Editing a minibinder against a Ruminococcus excisionase-family protein

The target is an excisionase-family DNA binding domain protein from Ruminococcus.

Target sequence: MALTKKSYNKMFKNYPDVVSAKDVAEMVGIGLKKAYRLLRTGEIRAFRCGNTFKAAKIEVIEYIYVRQCAQQKGDDPDKK

Starting binder: SDEELRERLREALNLKVLLTSIHEARRQARDPSVSPERRAEIRRQIREHTRKFREGVRALGLDEAEGEALLAQ

A model of the two together, with the target as the first chain:
């Protein structure tokens, strides 16, 4: 069952507007190494800050929502 | 429209990310223990993020003088 973007906003209300890779890992429910990969590759829009990344919380929520919707519809190329 | 408002908010939040990244990178570049090579890379990041910040300020129709003041902090 797909949550709405509004529901995700409520779920993550306690995260700051600018999030770190650690925050991304927690929000997406993945390991830190995979979170860095998403940020490095641009799958989540981010900006490098030295050896770390910064991203807008809204971009992380968009990623979660789009990926969830793709999985629910079976539109993910890797699933078909 | 509501979709246009949401997109403007999204871009404004990314400007906040850019500004935060610029200020943190400046602090890192002032660390005397950072190698010359590392400092050069940090300065390159600052230059690129500053360009993107200025582009975003203009694209959103925001006050450019205020944008420059925020960069100077």
């Amino acid at each position: 069952m797909a949550l709405t973007k509004k529901s995700y906003n409520k779920m993550f209300k306690n995260y700051p507007d600018v999030v770190s890779a650690k925050d991304v890992a927690e929000m997406v429910g993945i390991g830190l190494k995979k979170a860095y990969r998403l940020l490095r590759t641009g799958e989540i829009r981010a900006f490098r800050c030295g050896n770390t990344f910064k991203a807008a919380k809204i971009e992380v929520i968009e990623y979660i929502y789009v990926r969830q919707c793709a999985q629910q519809k079976g539109d993910d190329p890797d699933k078909k | 429209s509501d979709e246009e408002l949401r997109e403007r908010l999204r871009e404004a939040l990314n400007l906040k990310v850019l500004l935060t990244s610029i200020h943190e990178a400046r602090r890192q570049a002032r660390d005397p223990s950072v190698s010359p090579e590392r400092r050069a890379e940090i300065r390159r990041q600052i230059r690129e993020h500053t360009r993107k910040f200025r582009e975003g300020v203009r694209a959103l129709g925001l006050d450019e003088a205020e944008g420059e003041a925020l960069l100077a902090q």

All structures and binding effects here come from computation rather than measurement.

1. The affinity of p.Leu9Ile + p.Ser21Ala is estimated to be much higher than that of the starting binder. Both sit in helix 1, where position 9 makes no steady contact before or after. Ser21 rests against target Cys49, whereas Ala21 only grazes Cys49 and Lys54, and binder Glu24 loses its salt bridge to Lys54. The contacts don't explain the gain, though alanine's preference for helices may contribute. This becomes the working design.

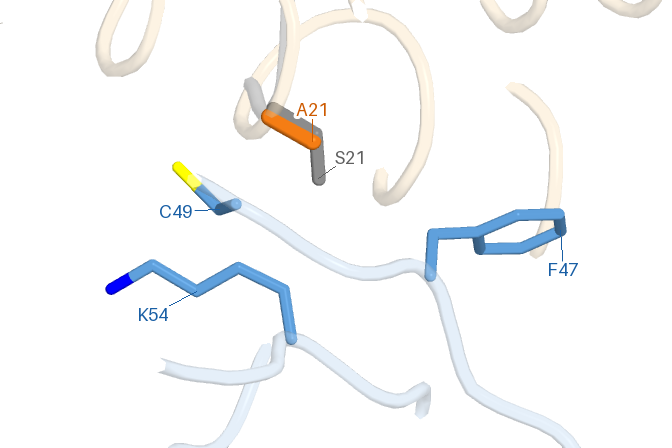
The p.Ser21Ala edit near target Phe47, Cys49 and Lys54, with the old side chain gray, the new one orange and target residues blue. The close-ups each come from a single predicted structure, whose polar contacts are dashed; the text follows the consensus of the predictions, so the two can differ.

2. The binder with p.Val17Lys is predicted to fall far short of the working design. Val17, in helix 1, nestles among target Val18, Phe47, Lys54, Ala55 and Ala56. With lysine, no reliable binding pose emerges. A long, charged side chain probably cannot settle into this compact, largely nonpolar site.

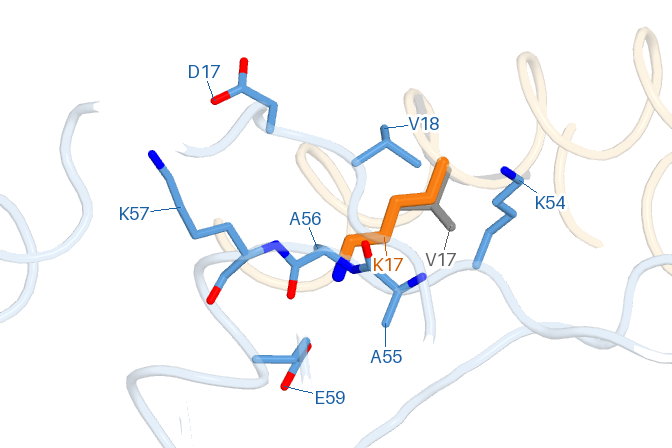
The p.Val17Lys variant laid onto the earlier pose, near target Val18, Lys54, Ala55 and Ala56.

3. The p.Glu11Arg + p.Asn14Gln change seems to hurt predicted binding badly. In helix 1, Glu11 forms a salt bridge with target Arg45, while Arg11 finds no steady partner and may be repelled. Gln14 keeps Asn14's contact with Arg45 and hydrogen bond to target Glu59, but loses target Phe47. Binder Ala21 and Glu24 gain contact with target Lys54, evidently too little to compensate. Either edit could be responsible.

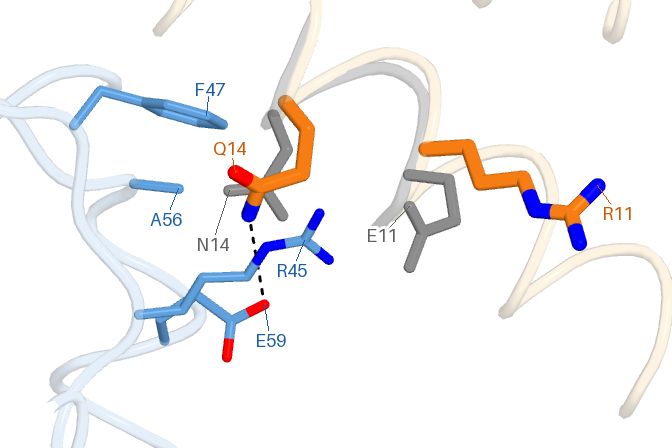
The p.Glu11Arg + p.Asn14Gln edits with target Arg45, Phe47, Ala56 and Glu59.

4. Carrying p.Glu11Gln + p.Val17Gln, the binder is expected to attach far less firmly, and its placement becomes uncertain. Gln11 lacks the charge that pairs with target Arg45, and Gln17 brings a polar amide to valine's nonpolar site. The second edit echoes design 2, but the two effects cannot be separated.

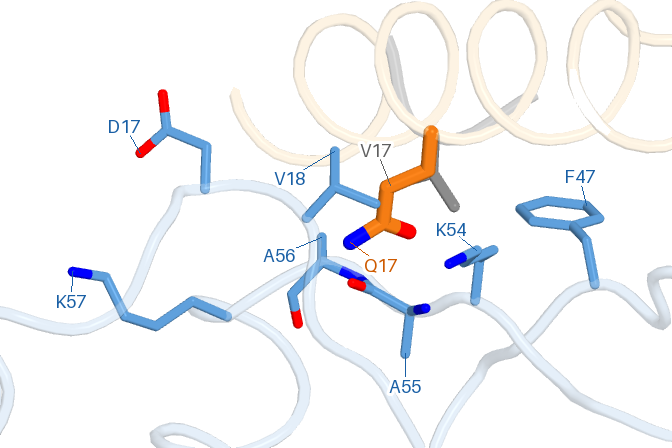
The p.Val17Gln edit laid onto the earlier pose, near target Val18, Phe47, Ala55 and Ala56.

5. Under p.Glu11Asp + p.Gln45Arg, the modelled interface becomes much weaker, with no dependable pose. Aspartate shortens the binder's position 11 but keeps its charge. Binder Gln45, in helix 2, lies against target Arg48 and hydrogen-bonds to the backbone of target Gly50. Arginine there would put two positive charges side by side, a plausible but unproven cause.

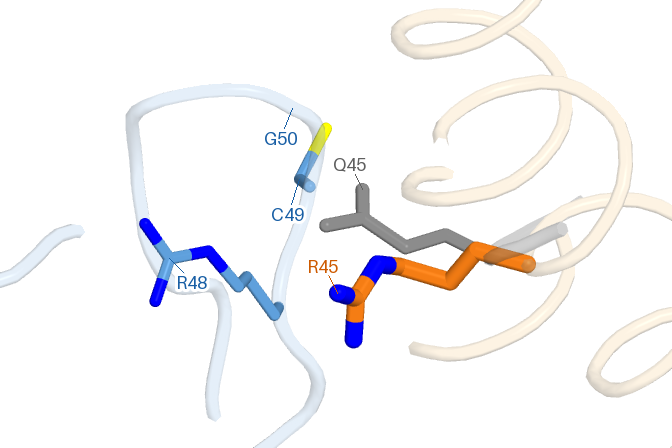
The p.Gln45Arg edit with target Arg48, Cys49 and Gly50.

6. For p.Glu11Ile + p.Gln45Val, predicted binding deteriorates sharply, and no convincing pose is found. Isoleucine cannot form a salt bridge with target Arg45, and valine's side chain cannot hydrogen-bond to target Gly50. Both also suit helices less well than the residues they replace, so several causes are possible.

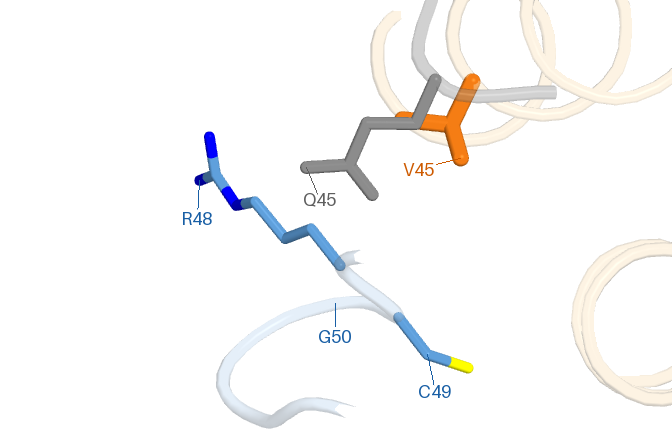
The p.Gln45Val edit beside target Arg48, Cys49 and Gly50.

7. The affinity of p.Val17Ala + p.Gln45Tyr is estimated to be far below that of the working design. The binder's position is unclear, so the old contacts are the only guide. Alanine would underfill the site between target Val18 and Phe47, and a rigid tyrosine may not reproduce glutamine's bond to the target's Gly50 backbone.

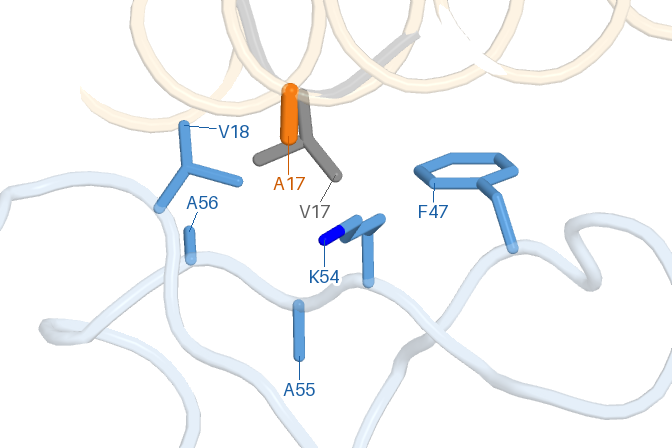
The p.Val17Ala edit laid onto the earlier pose, among target Val18, Phe47, Lys54, Ala55 and Ala56.

8. The binder with p.Leu13Ala + p.Pro36Asp is predicted to outbind the working design. Leu13, in helix 1, leans on target Asp17 and Ile58, while Ala13 just brushes Ala56 and Ile58. Binder Arg10 gains contact with target Glu62. Position 36, in helix 2, has no steady target contact either way. The smaller alanine may let helix 1 seat better, or aspartate may stabilize the start of helix 2. Both edits enter the working design.

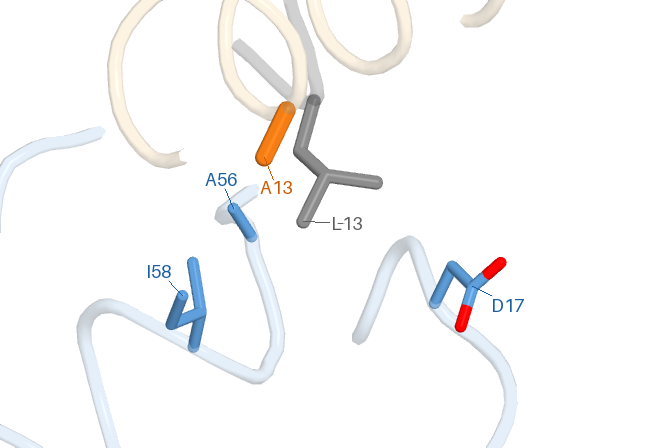
The p.Leu13Ala edit with target Asp17, Ala56 and Ile58.

9. The p.Lys16Asn + p.Gln45Tyr change appears very damaging to predicted binding and leaves the pose unresolved. Lys16, in helix 1, lies along target Asp17 and Val18 and forms a salt bridge with Asp17. Asparagine has neither its reach nor its charge. Tyr45 also features in design 7, which makes it suspect, though it never appears alone.

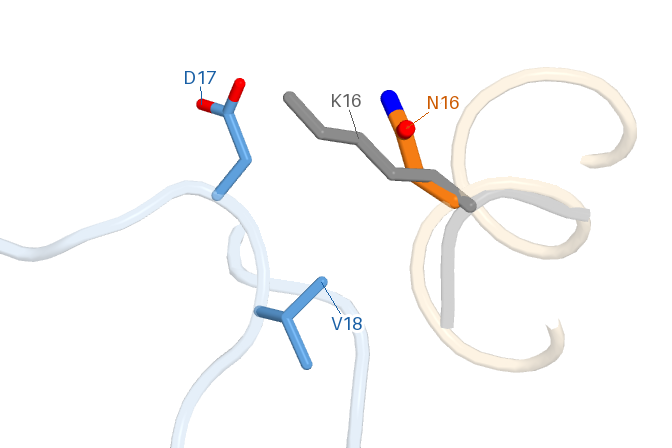
The p.Lys16Asn edit laid onto the earlier pose, beside target Asp17 and Val18.

10. Carrying p.Leu18Trp, the binder is expected to hold the target much less firmly. Binder Leu18, in helix 1, sits against target Phe47. Another aromatic ring might look like a natural partner, but tryptophan yields no trustworthy pose. It is probably too bulky for the space.

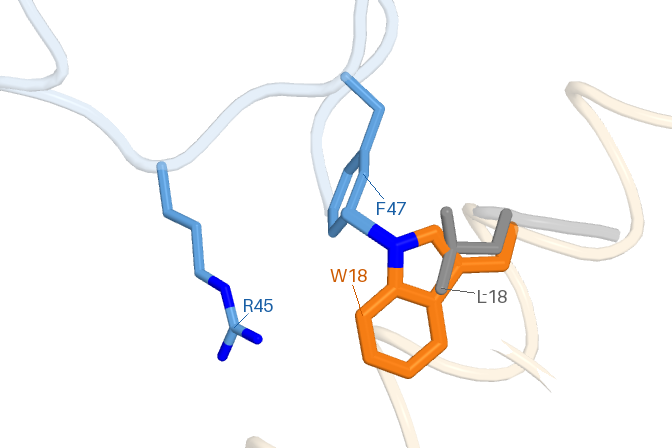
The p.Leu18Trp edit near target Arg45 and Phe47.

11. Under p.Asn14Tyr + p.Glu24Trp, the interface is predicted to weaken greatly, with no well-defined pose. Asn14 fits against target Arg45 and Phe47 and hydrogen-bonds to Glu59. Glu24, farther along helix 1, touches target Cys49 and, in the current working design, again forms a salt bridge with Lys54. Large rings could crowd either site and disrupt these polar pairings.

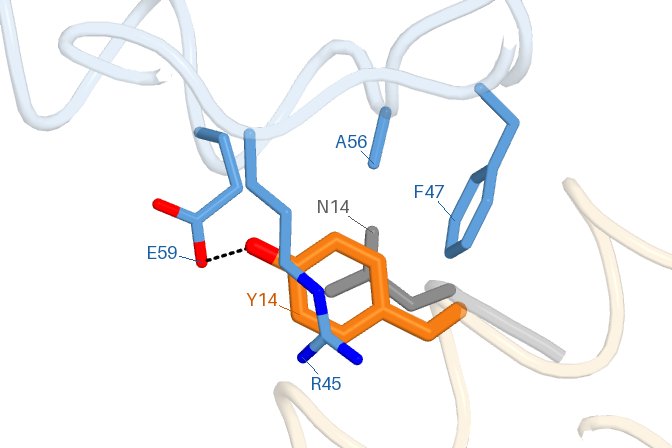
The p.Asn14Tyr edit with target Arg45, Phe47, Ala56 and Glu59.

12. For p.Ile9Leu + p.Leu18Val, computed binding declines. Restoring leucine at binder position 9 removes a faint contact with target Ile58. The binder's new Val18 still meets target Phe47, but binder Lys16 no longer lies against target Asp17. Valine may be too short for a snug fit, although the reversal at position 9 could matter as well.

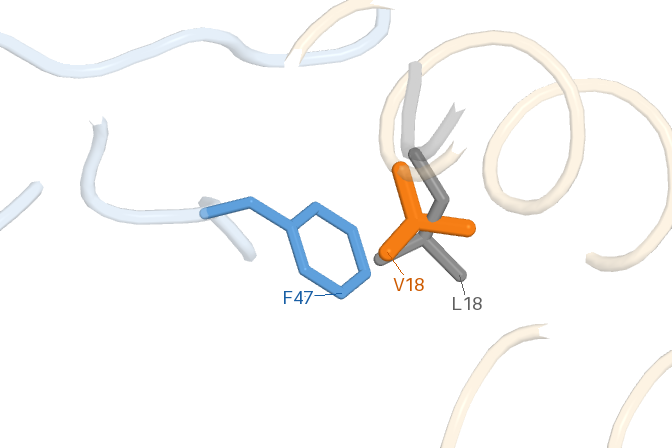
The p.Leu18Val edit against target Phe47.

13. The affinity of p.Ile9Glu + p.Lys16Asp is estimated to be much lower than that of the working design, and the pose is uncertain. Glu9 puts a charge where isoleucine skims target Ile58. Asp16 replaces the salt-bridge partner of target Asp17 with a like charge. Repulsion is a reasonable guess, and design 9 also suffers when this lysine goes, but neither isolates it.

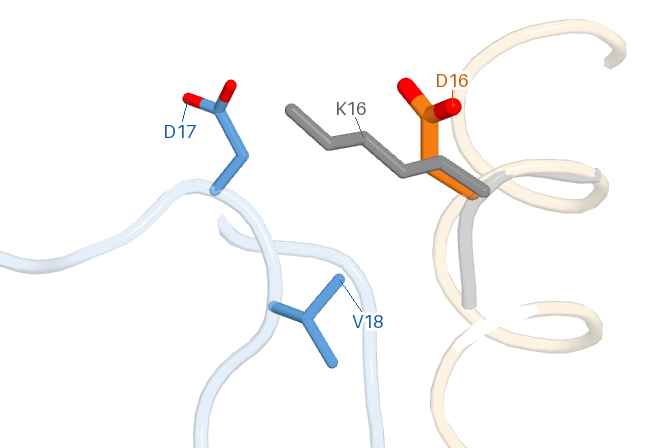
The p.Lys16Asp edit laid onto the earlier pose, next to target Asp17 and Val18.

14. The binder with p.Glu24Leu + p.Lys52Glu is predicted to underperform the working design. Leu24 keeps the contact with target Cys49 but gives up the salt bridge to Lys54. Position 52, in helix 2, only grazes target Phe47 with either residue. The lost bridge is the visible difference, but design 1 improves despite losing it, so the charge reversal at 52 may contribute.

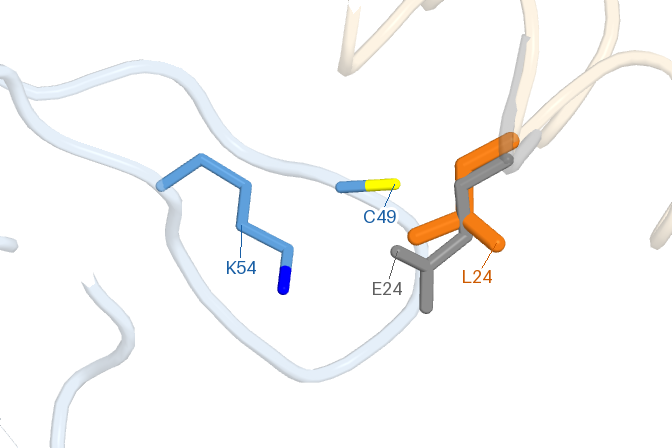
The p.Glu24Leu edit with target Cys49 and Lys54.

15. The p.Ala25Leu change seems to help predicted binding. Ala25, in helix 1, scarcely reaches target Cys49, whereas leucine makes proper contact with it. Binder Lys52 also settles against target Phe47. The larger nonpolar side chain probably fills spare room beside the cysteine. This edit joins the working design.

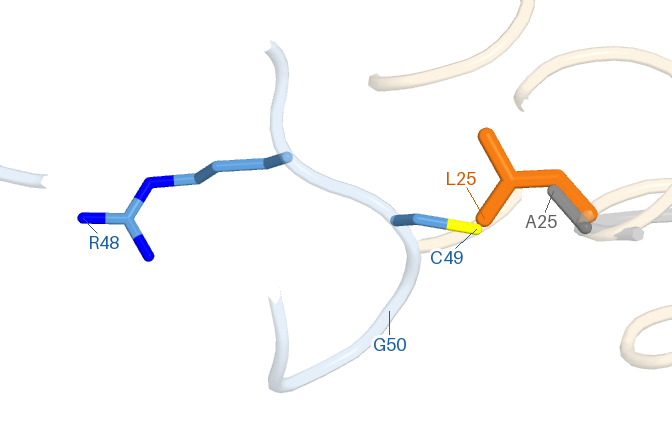
The p.Ala25Leu edit beside target Arg48, Cys49 and Gly50.

16. Carrying p.Glu11Asp, the binder is expected to attach about as firmly as the working design. Aspartate keeps the salt bridge to target Arg45, so charge appears to matter more than length here. That points to p.Gln45Arg as the likelier problem in design 5, although the background differs. The working design retains Glu11.

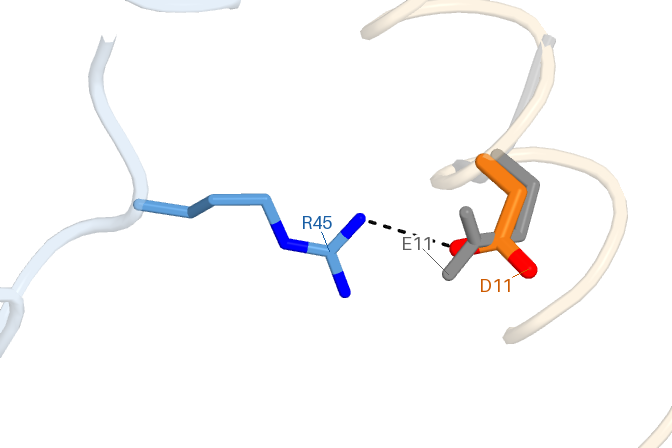
The p.Glu11Asp edit with target Arg45.

17. Under p.Arg38Asn, the modelled interface becomes neither appreciably stronger nor weaker. Arg38, in helix 2, hydrogen-bonds to target Asn51, while the shorter asparagine makes no steady contact. This bond to a target loop apparently adds little, perhaps because water competes for it. Arg38 stays.

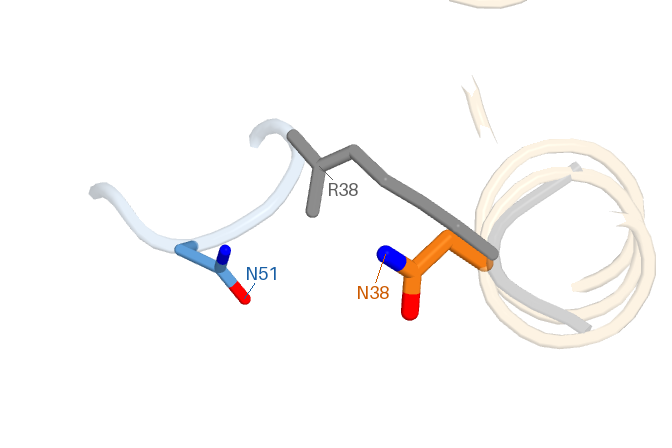
The p.Arg38Asn edit near target Asn51.

18. For p.Arg10His, predicted binding persists about unchanged. Arg10, in helix 1, touches target Ile58 and Glu62 and forms salt bridges with Glu59 and Glu62. Histidine lies against all three and hydrogen-bonds to Glu59, which seems to be enough. The working design keeps Arg10.

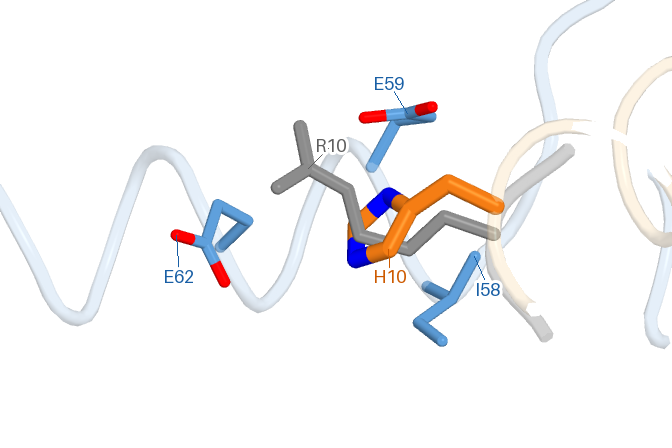
The p.Arg10His edit with target Ile58, Glu59 and Glu62.

The best design overall is design 15, which carries p.Leu9Ile + p.Leu13Ala + p.Ser21Ala + p.Ala25Leu + p.Pro36Asp. It is predicted to bind far better than the starting binder, with a confidently modelled interface.

Final binder: SDEELRERIREAANLKVLLTAIHELRRQARDPSVSDERRAEIRRQIREHTRKFREGVRALGLDEAEGEALLAQ

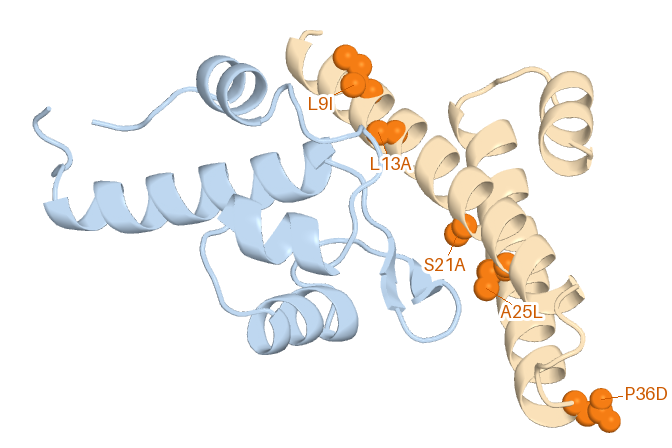
The final complex, with the target pale blue, the binder pale orange and the side chains that differ from the start shown as orange spheres.

The predictions favor a closely fitted nonpolar core on helix 1. Binder Val17 fills the site around target Val18, Phe47 and Ala56, Leu18 meets Phe47, and Leu25 covers Cys49. Single edits give the clearest guidance: leucine over alanine at 25, no lysine at 17 and no tryptophan at 18. Alanine at 13 and 21 belongs to the improved designs, though each arrives with a second edit.

Around that core, the predictions favor complementary polar groups: an acid at binder position 11 for target Arg45, Asn14 for Glu59, Lys16 for Asp17, and Glu24 near Lys54. On helix 2, Gln45 and the unedited His49 bond to the target backbone at Gly50 and Arg48. Much of this evidence comes from paired edits, so individual contributions remain uncertain. Binder position 10 accepts arginine or histidine, and 38 accepts arginine or asparagine. The changes to avoid are those that bury charge in the core, force large rings into fitted sites, or face the target's charged residues with like charges.